# Sequence variants of a minibinder against a CopC domain-containing protein

The target is a CopC domain-containing protein.

Target sequence: MKQTLLAGIALAFTATGAAAHSKAEETLPADAATVASVPYIEMRFNDAMRITVILMSGPDGEVELTRETGMDPVTEFRALPPRELPDGAYEVNWRGMSSDGHPMQGSFAFEIAN

Starting binder sequence: EKEILERLKKIAKEYVKLVKEYFPDSWIVDIKKDKGEYYLYVGVKYKDKNGKIKFARIKAKLEDAREKVLEFLEEVKNQ

Computed backbone of the complex, before any changes:
Amino acid sequence: MKQTLLAGIALAFTATGAAAHSKAEETLPADAATVASVPYIEMRFNDAMRITVILMSGPDGEVELTRETGMDPVTEFRALPPRELPDGAYEVNWRGMSSDGHPMQGSFAFEIAN
Amino acid sequence: EKEILERLKKIAKEYVKLVKEYFPDSWIVDIKKDKGEYYLYVGVKYKDKNGKIKFARIKAKLEDAREKVLEFLEEVKNQ
Repeated sequence: MKQTLLAGIALAFTATGAAAHSKAEETLPADAATVASVPYIEMRFNDAMRITVILMSGPDGEVELTRETGMDPVTEFRALPPRELPDGAYEVNWRGMSSDGHPMQGSFAFEIAN
Repeated sequence: EKEILERLKKIAKEYVKLVKEYFPDSWIVDIKKDKGEYYLYVGVKYKDKNGKIKFARIKAKLEDAREKVLEFLEEVKNQ
């Protein structure tokens, strides 16, 4: 069994004044989480979002992502890294267009510790 | 504070063990506090009978999570 501390839990206990923010309603992993494994990322939105740009960086630099869906507006967006991700810190940055035509952007970060 | 964190870490490890029994290669287990409650998130990636990649997830209150996660894993496995 991997001994992994979930950073999202730790931040919920220690970050009382400033919260890590994502413009997405929910993400998997959660923003500021520490998890053992991330075979894909997920972002959920209250209203359909056309994700026009998504970028992920990690300890070895940029990580290419393959989208589950193309450029269609979705309420559940998923993307897969090309291989098992090594331990380290990751950040996802995205831009999108909401269904009513407004440009949106956000980010979230997580740590993989196996 | 640290006591709670260590308990949640232990709980998460038990869920990782459980989820790996069903989906050894592609899983995410995360516990997050949301609006004063702790929630367990389990996500899996799997292939359906046609070889298409599918995703499933469950969000459950931590206090009620074990039965819900087991039901979820059984349902997804039988897809």

All structures and outcomes described here are computational predictions, not experimental measurements.

## 1. Phe55→Glu

The starting binder serves as the parent sequence. Phe55→Glu replaces a ring on its third strand that rests against target Tyr40, Glu68, Arg78 and Leu80. The variant is predicted to bind far worse. It has no reliable placement on the target, plausibly because a carboxylate gives up the ring's packing and approaches the acidic Glu68.

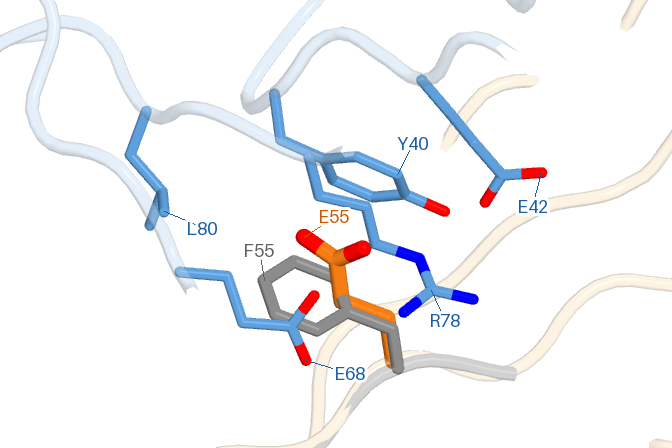
Phe55→Glu overlaid on the parent pose, with the old side chain gray, the new one orange, and target Tyr40, Glu68, Arg78 and Leu80 blue. Each close-up shows one of several predicted models, with close polar atoms joined by dashes; the text follows the consensus of the predictions, so the two can differ.

## 2. Trp27→Gln, Tyr41→Phe, Lys45→Pro

This step mutates binder Trp27, which lies against target Ala36 and Ser37; Tyr41, which hydrogen-bonds to target Glu26; and Lys45, which contacts target Tyr40 and Leu80. A much weaker binder is expected. Phenylalanine lacks the bonding hydroxyl and proline may distort the second strand, but the effects cannot be separated.

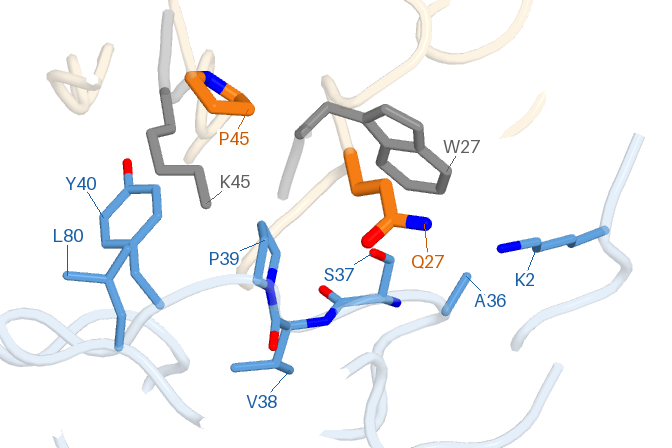
Trp27→Gln and Lys45→Pro overlaid on the parent pose, near target Ala36, Ser37, Tyr40 and Leu80.

## 3. Leu5→Lys, Lys13→Glu, Trp27→Gln

Trp27→Gln, beside target Ala36 and Ser37, now accompanies mutations at two binder helix positions without stable target contacts. Together they are expected to reduce affinity sharply. Losing the indole could matter, as could altering the helix's charges.

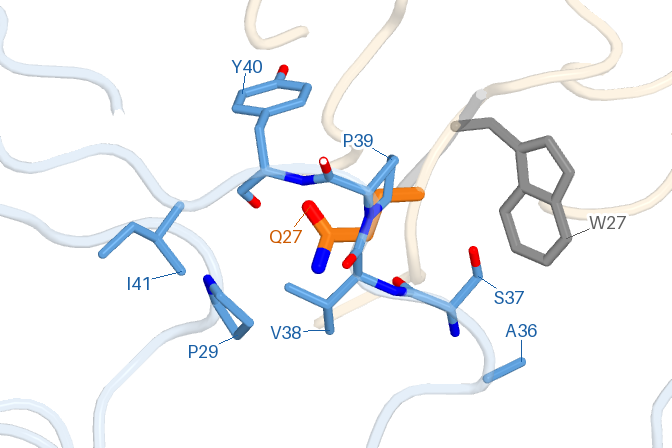
Trp27→Gln superimposed on the parent pose, with target Ala36, Ser37 and Pro39.

## 4. Lys13→Arg, Ile28→Ser

Binder Ile28, on the first strand, nestles among target Leu28, Pro39 and Tyr40, whereas binder Lys13 has no steady partner. Mutating both gives a variant that ranks far worse. Serine is the likelier cause, being too small and polar to fill this hydrophobic patch.

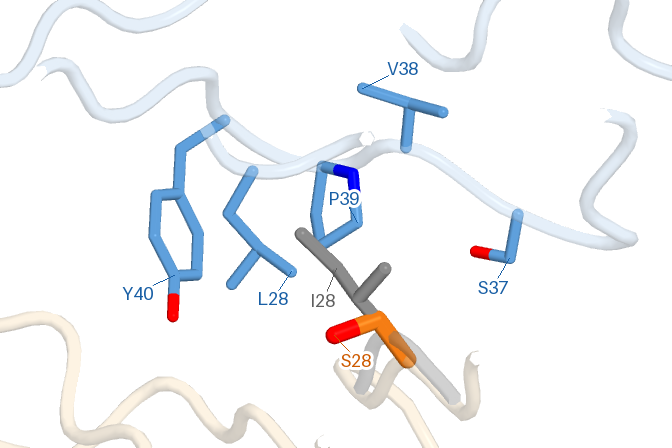
Ile28→Ser overlaid on the parent pose, among target Leu28, Pro39 and Tyr40.

## 5. Leu5→Phe, Lys33→Ile

Neither binder Leu5, in the first helix, nor Lys33, in the first strand, consistently touches the target. The double mutant is predicted to bind more weakly. Its placement becomes uncertain, which the parent's contacts do not explain.

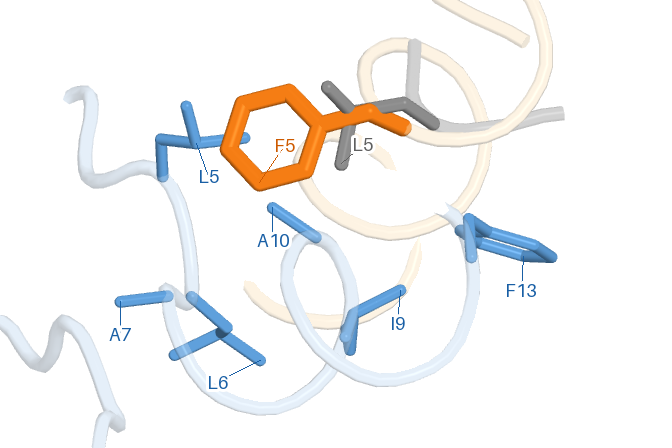
Leu5→Phe superimposed on the parent pose, with target Leu6, Ile9 and Phe13.

## 6. Lys17→Leu

Lys17→Leu removes a charge from the binder's first helix, at a position with no lasting target contact. The variant ranks worse. No lost contact accounts for this, although an effect on the binder's fold is possible.

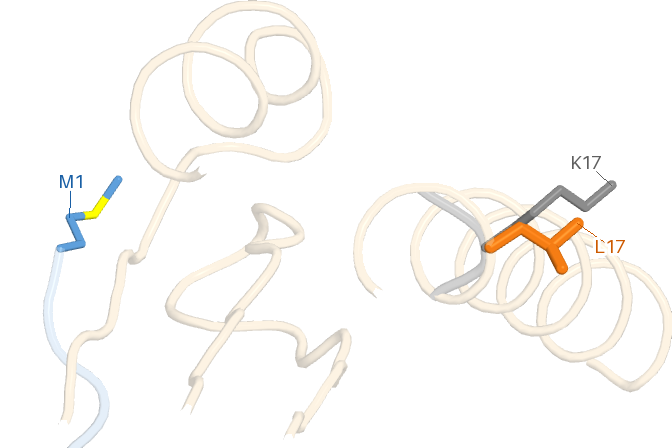
Lys17→Leu, shown with target Met1.

## 7. Leu8→Trp, Lys13→His, Gly43→Ser

Binder Gly43, on the second strand, grazes target Leu28 and Tyr40, while the mutated helix residues make no regular contact. Predicted binding is far worse. Serine might crowd the interface, or tryptophan might disturb the helix's packing.

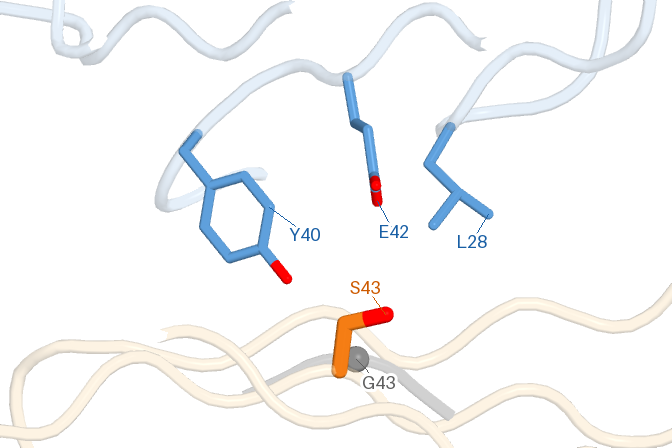
Gly43→Ser beside target Leu28, Tyr40 and Glu42.

## 8. Lys13→Gln, Ala56→Pro

These mutations affect binder Lys13, which lacks a steady contact, and Ala56, which lightly brushes target Tyr40. The variant is expected to be a much weaker binder. Proline cannot donate a backbone hydrogen bond and may disrupt the third strand, though glutamine could also contribute.

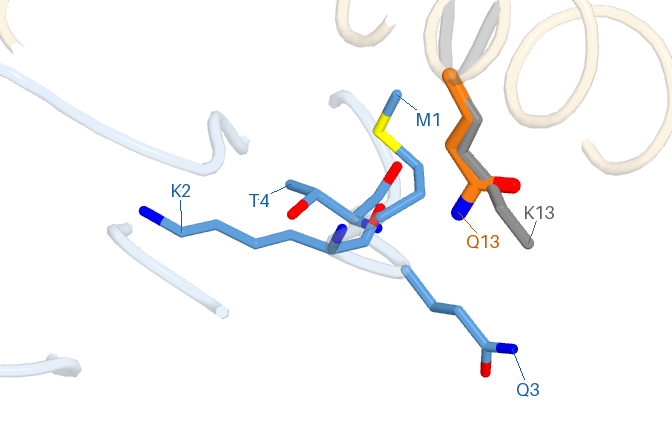
Lys13→Gln overlaid on the parent pose, with target Met1 through Thr4.

## 9. Asp30→Leu

Asp30→Leu replaces a first-strand binder residue that hydrogen-bonds to the backbone of target Ala30 and leans on target Val35. This mutation alone is expected to reduce affinity greatly. No dependable bound arrangement emerges, probably because leucine's side chain cannot accept that hydrogen bond. The parent sequence is still the starting design.

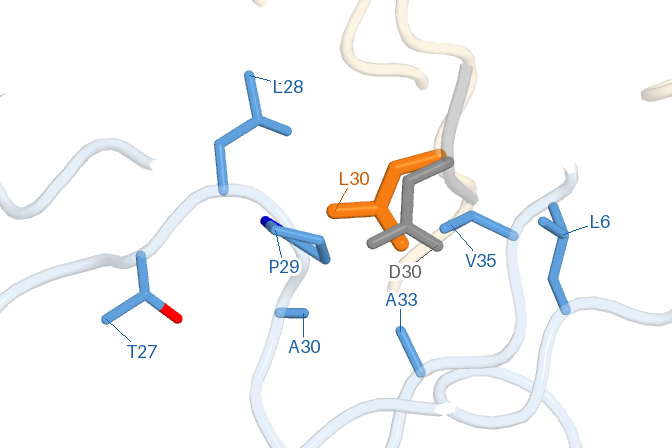
Asp30→Leu superimposed on the parent pose, near target Ala30 and Val35.

## 10. Trp27→Leu, Tyr41→Arg

This step replaces binder Trp27, which covers target Ala36 and Ser37, and binder Tyr41, the partner of target Glu26. The variant is predicted to bind much more tightly and becomes the parent sequence.

Leu27 keeps a backbone hydrogen bond to target Ser37, and Arg41 bonds to the backbone of target Thr27. As the binder shifts, its Val16 meets target Ala36 and its Asp30 leaves target Val35. Arginine's reach and charge may suit this region beside Glu26, but neither mutation is tested alone.

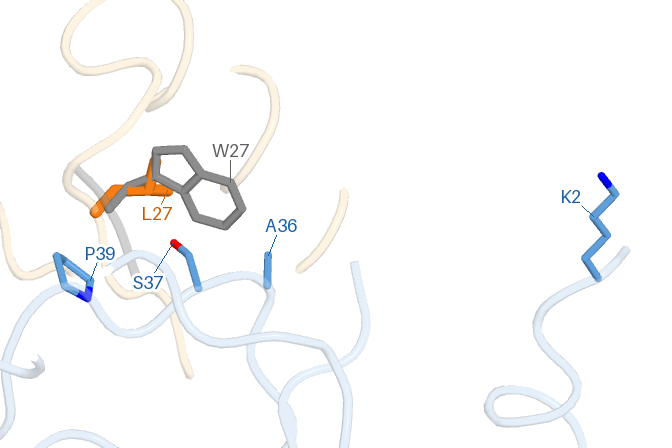
Trp27→Leu beside target Ala36, Ser37 and Pro39.

## 11. Leu5→Lys, Glu6→Ile, Lys32→Leu

In the new parent sequence, Lys32 forms a salt bridge with target Glu26 and contacts target Ala30; binder Leu5 and Glu6 have no stable target partners. The triple mutant ranks better and is carried forward.

Leu32 only skims Glu26 and Ala30, and the helix positions gain no steady contact. The binder moves, losing a backbone hydrogen bond between its Val44 and target Tyr40. These contact changes do not explain the gain.

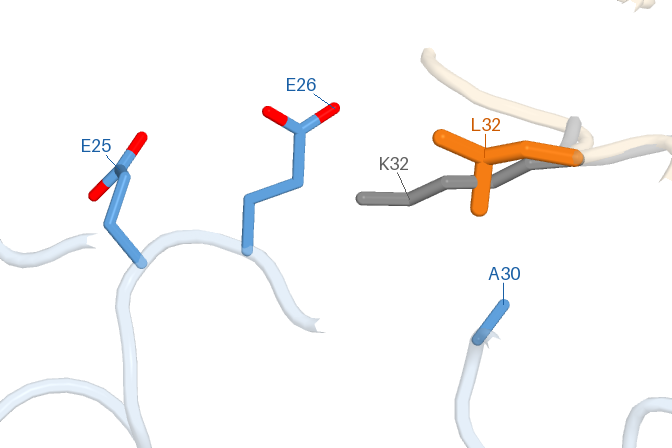
Lys32→Leu near target Glu25, Glu26 and Ala30.

## 12. Ile28→Phe, Ala56→Leu, Arg57→Tyr

Binder Ile28 occupies the target's hydrophobic patch, and Ala56 sits at its edge by Tyr40. Binder Arg57 forms salt bridges with target Glu26 and Glu42 while lying against the like-charged Arg44. Replacing all three is expected to weaken binding severely. Tyrosine cannot keep those bridges, and the two enlarged hydrophobic side chains may not fit.

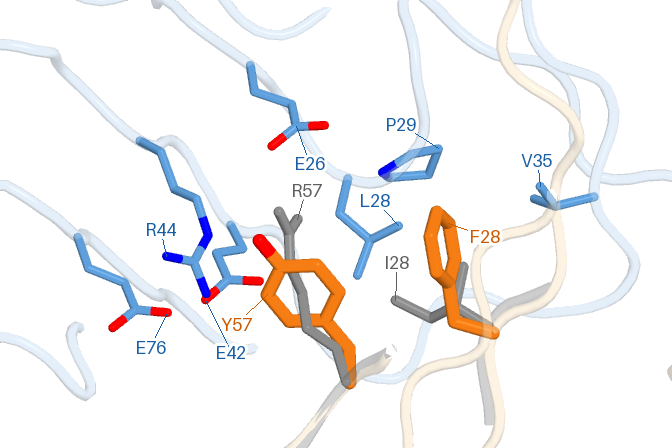
Ile28→Phe and Arg57→Tyr overlaid on the parent pose, with target Glu26, Leu28, Glu42 and Arg44.

## 13. Leu27→Phe

Leu27→Phe alters a binder residue whose only steady contact is its backbone hydrogen bond to target Ser37. The mutation is expected to enhance affinity, and it joins the parent sequence. The bond persists and the binder repositions, but no new contact explains the benefit. Phenylalanine's preference for strands may help.

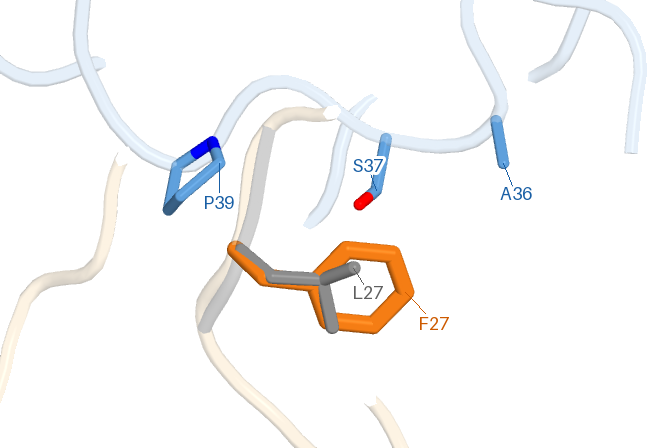
Leu27→Phe alongside target Ala36, Ser37 and Pro39.

## 14. Phe27→Leu, Ile28→Val

Binder Phe27, bonded to target Ser37, reverts to leucine, while Ile28 is shortened where it meets target Leu28, Pro39 and Tyr40. This pair ranks far worse. The backbone bond survives, and Val28 touches target Leu28, Val35 and Pro39 but no longer Tyr40. The drop seems larger than the reversion alone would give, suggesting that isoleucine's extra carbon matters.

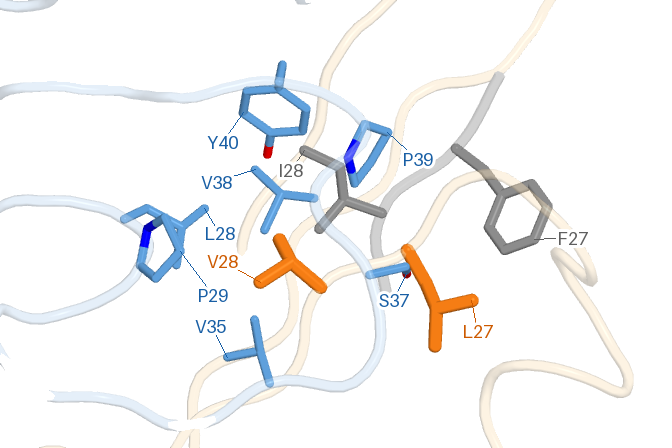
Ile28→Val and Phe27→Leu with target Leu28, Val35, Ser37, Pro39 and Tyr40.

## 15. Phe27→Ile, Lys45→Val

Branched residues replace binder Phe27, beside target Ser37, and Lys45, which lies along target Tyr40 and Leu80. The variant is predicted to bind more weakly. Ile27 retains the backbone bond, Val45 contacts target Pro39 and Tyr40, and binder Ile28 picks up target Pro29. Losing the reach to Leu80, the ring at position 27, or both may be responsible.

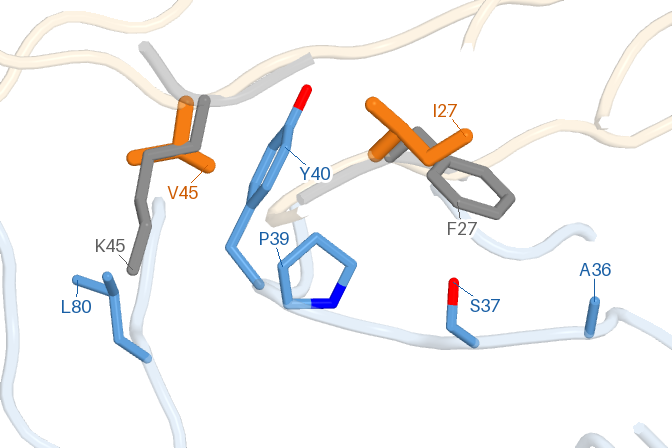
Lys45→Val and Phe27→Ile near target Ser37, Pro39, Tyr40 and Leu80.

## 16. Asp30→Ala, Leu32→Arg, Ile53→Glu

Binder Asp30 bonds to the backbone of target Ala30, Leu32 grazes target Glu26 and Ala30, and Ile53 has no persistent contact. With all three mutated, a far weaker binder is expected. Its position on the target is unresolved. Loss of the aspartate's hydrogen bond would agree with step 9, although the other mutations may contribute.

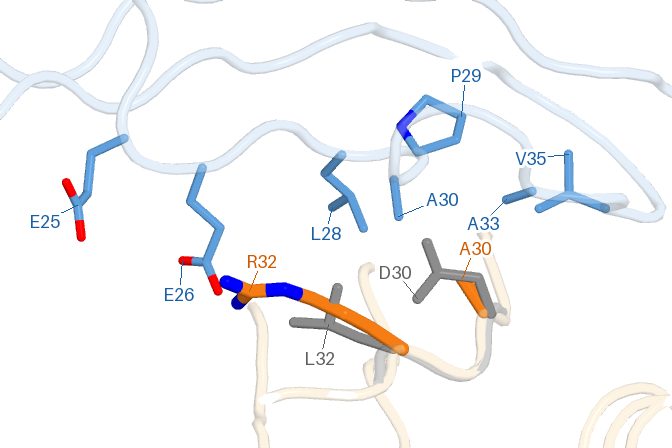
Leu32→Arg and Asp30→Ala overlaid on the parent pose, with target Glu26, Ala30 and Val35.

## The resulting design and the target's preferences

The best-ranked design comes from step 13 and is predicted to bind far better than the start. It carries Leu5→Lys, Glu6→Ile, Trp27→Phe, Lys32→Leu and Tyr41→Arg.

Final binder sequence: EKEIKIRLKKIAKEYVKLVKEYFPDSFIVDILKDKGEYYLRVGVKYKDKNGKIKFARIKAKLEDAREKVLEFLEEVKNQ

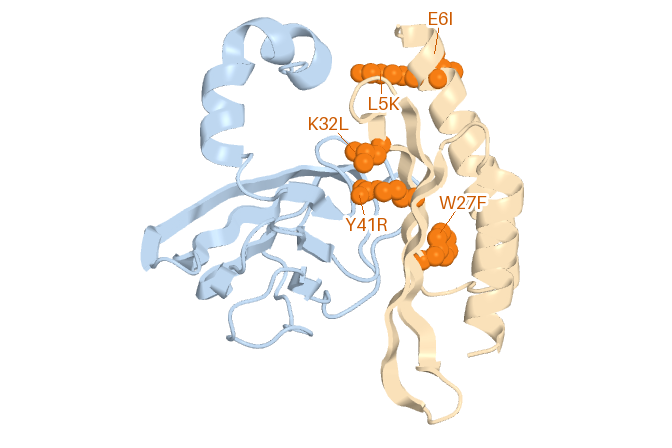
The final complex, with the target pale blue, the binder pale orange and side chains that differ from the start as orange spheres.

The predictions favor close hydrophobic packing around target Tyr40, supplied by isoleucine at binder position 28, phenylalanine at 55 and the long lysine chain at 45. Binder position 27 engages target Ser37 through its backbone, yet phenylalanine ranks above leucine there.

The favored polar contacts are a hydrogen bond from binder Asp30 to the backbone of target Ala30, and basic side chains facing the target's glutamates. In the final model, binder Arg41 and Lys59 pair with target Glu26, and binder Arg57 with target Glu42.

Single mutations argue against glutamate at binder position 55 and leucine at 30 or 17. Less directly, combined mutations disfavor resizing Ile28, replacing Arg57 and placing proline in the binder's strands.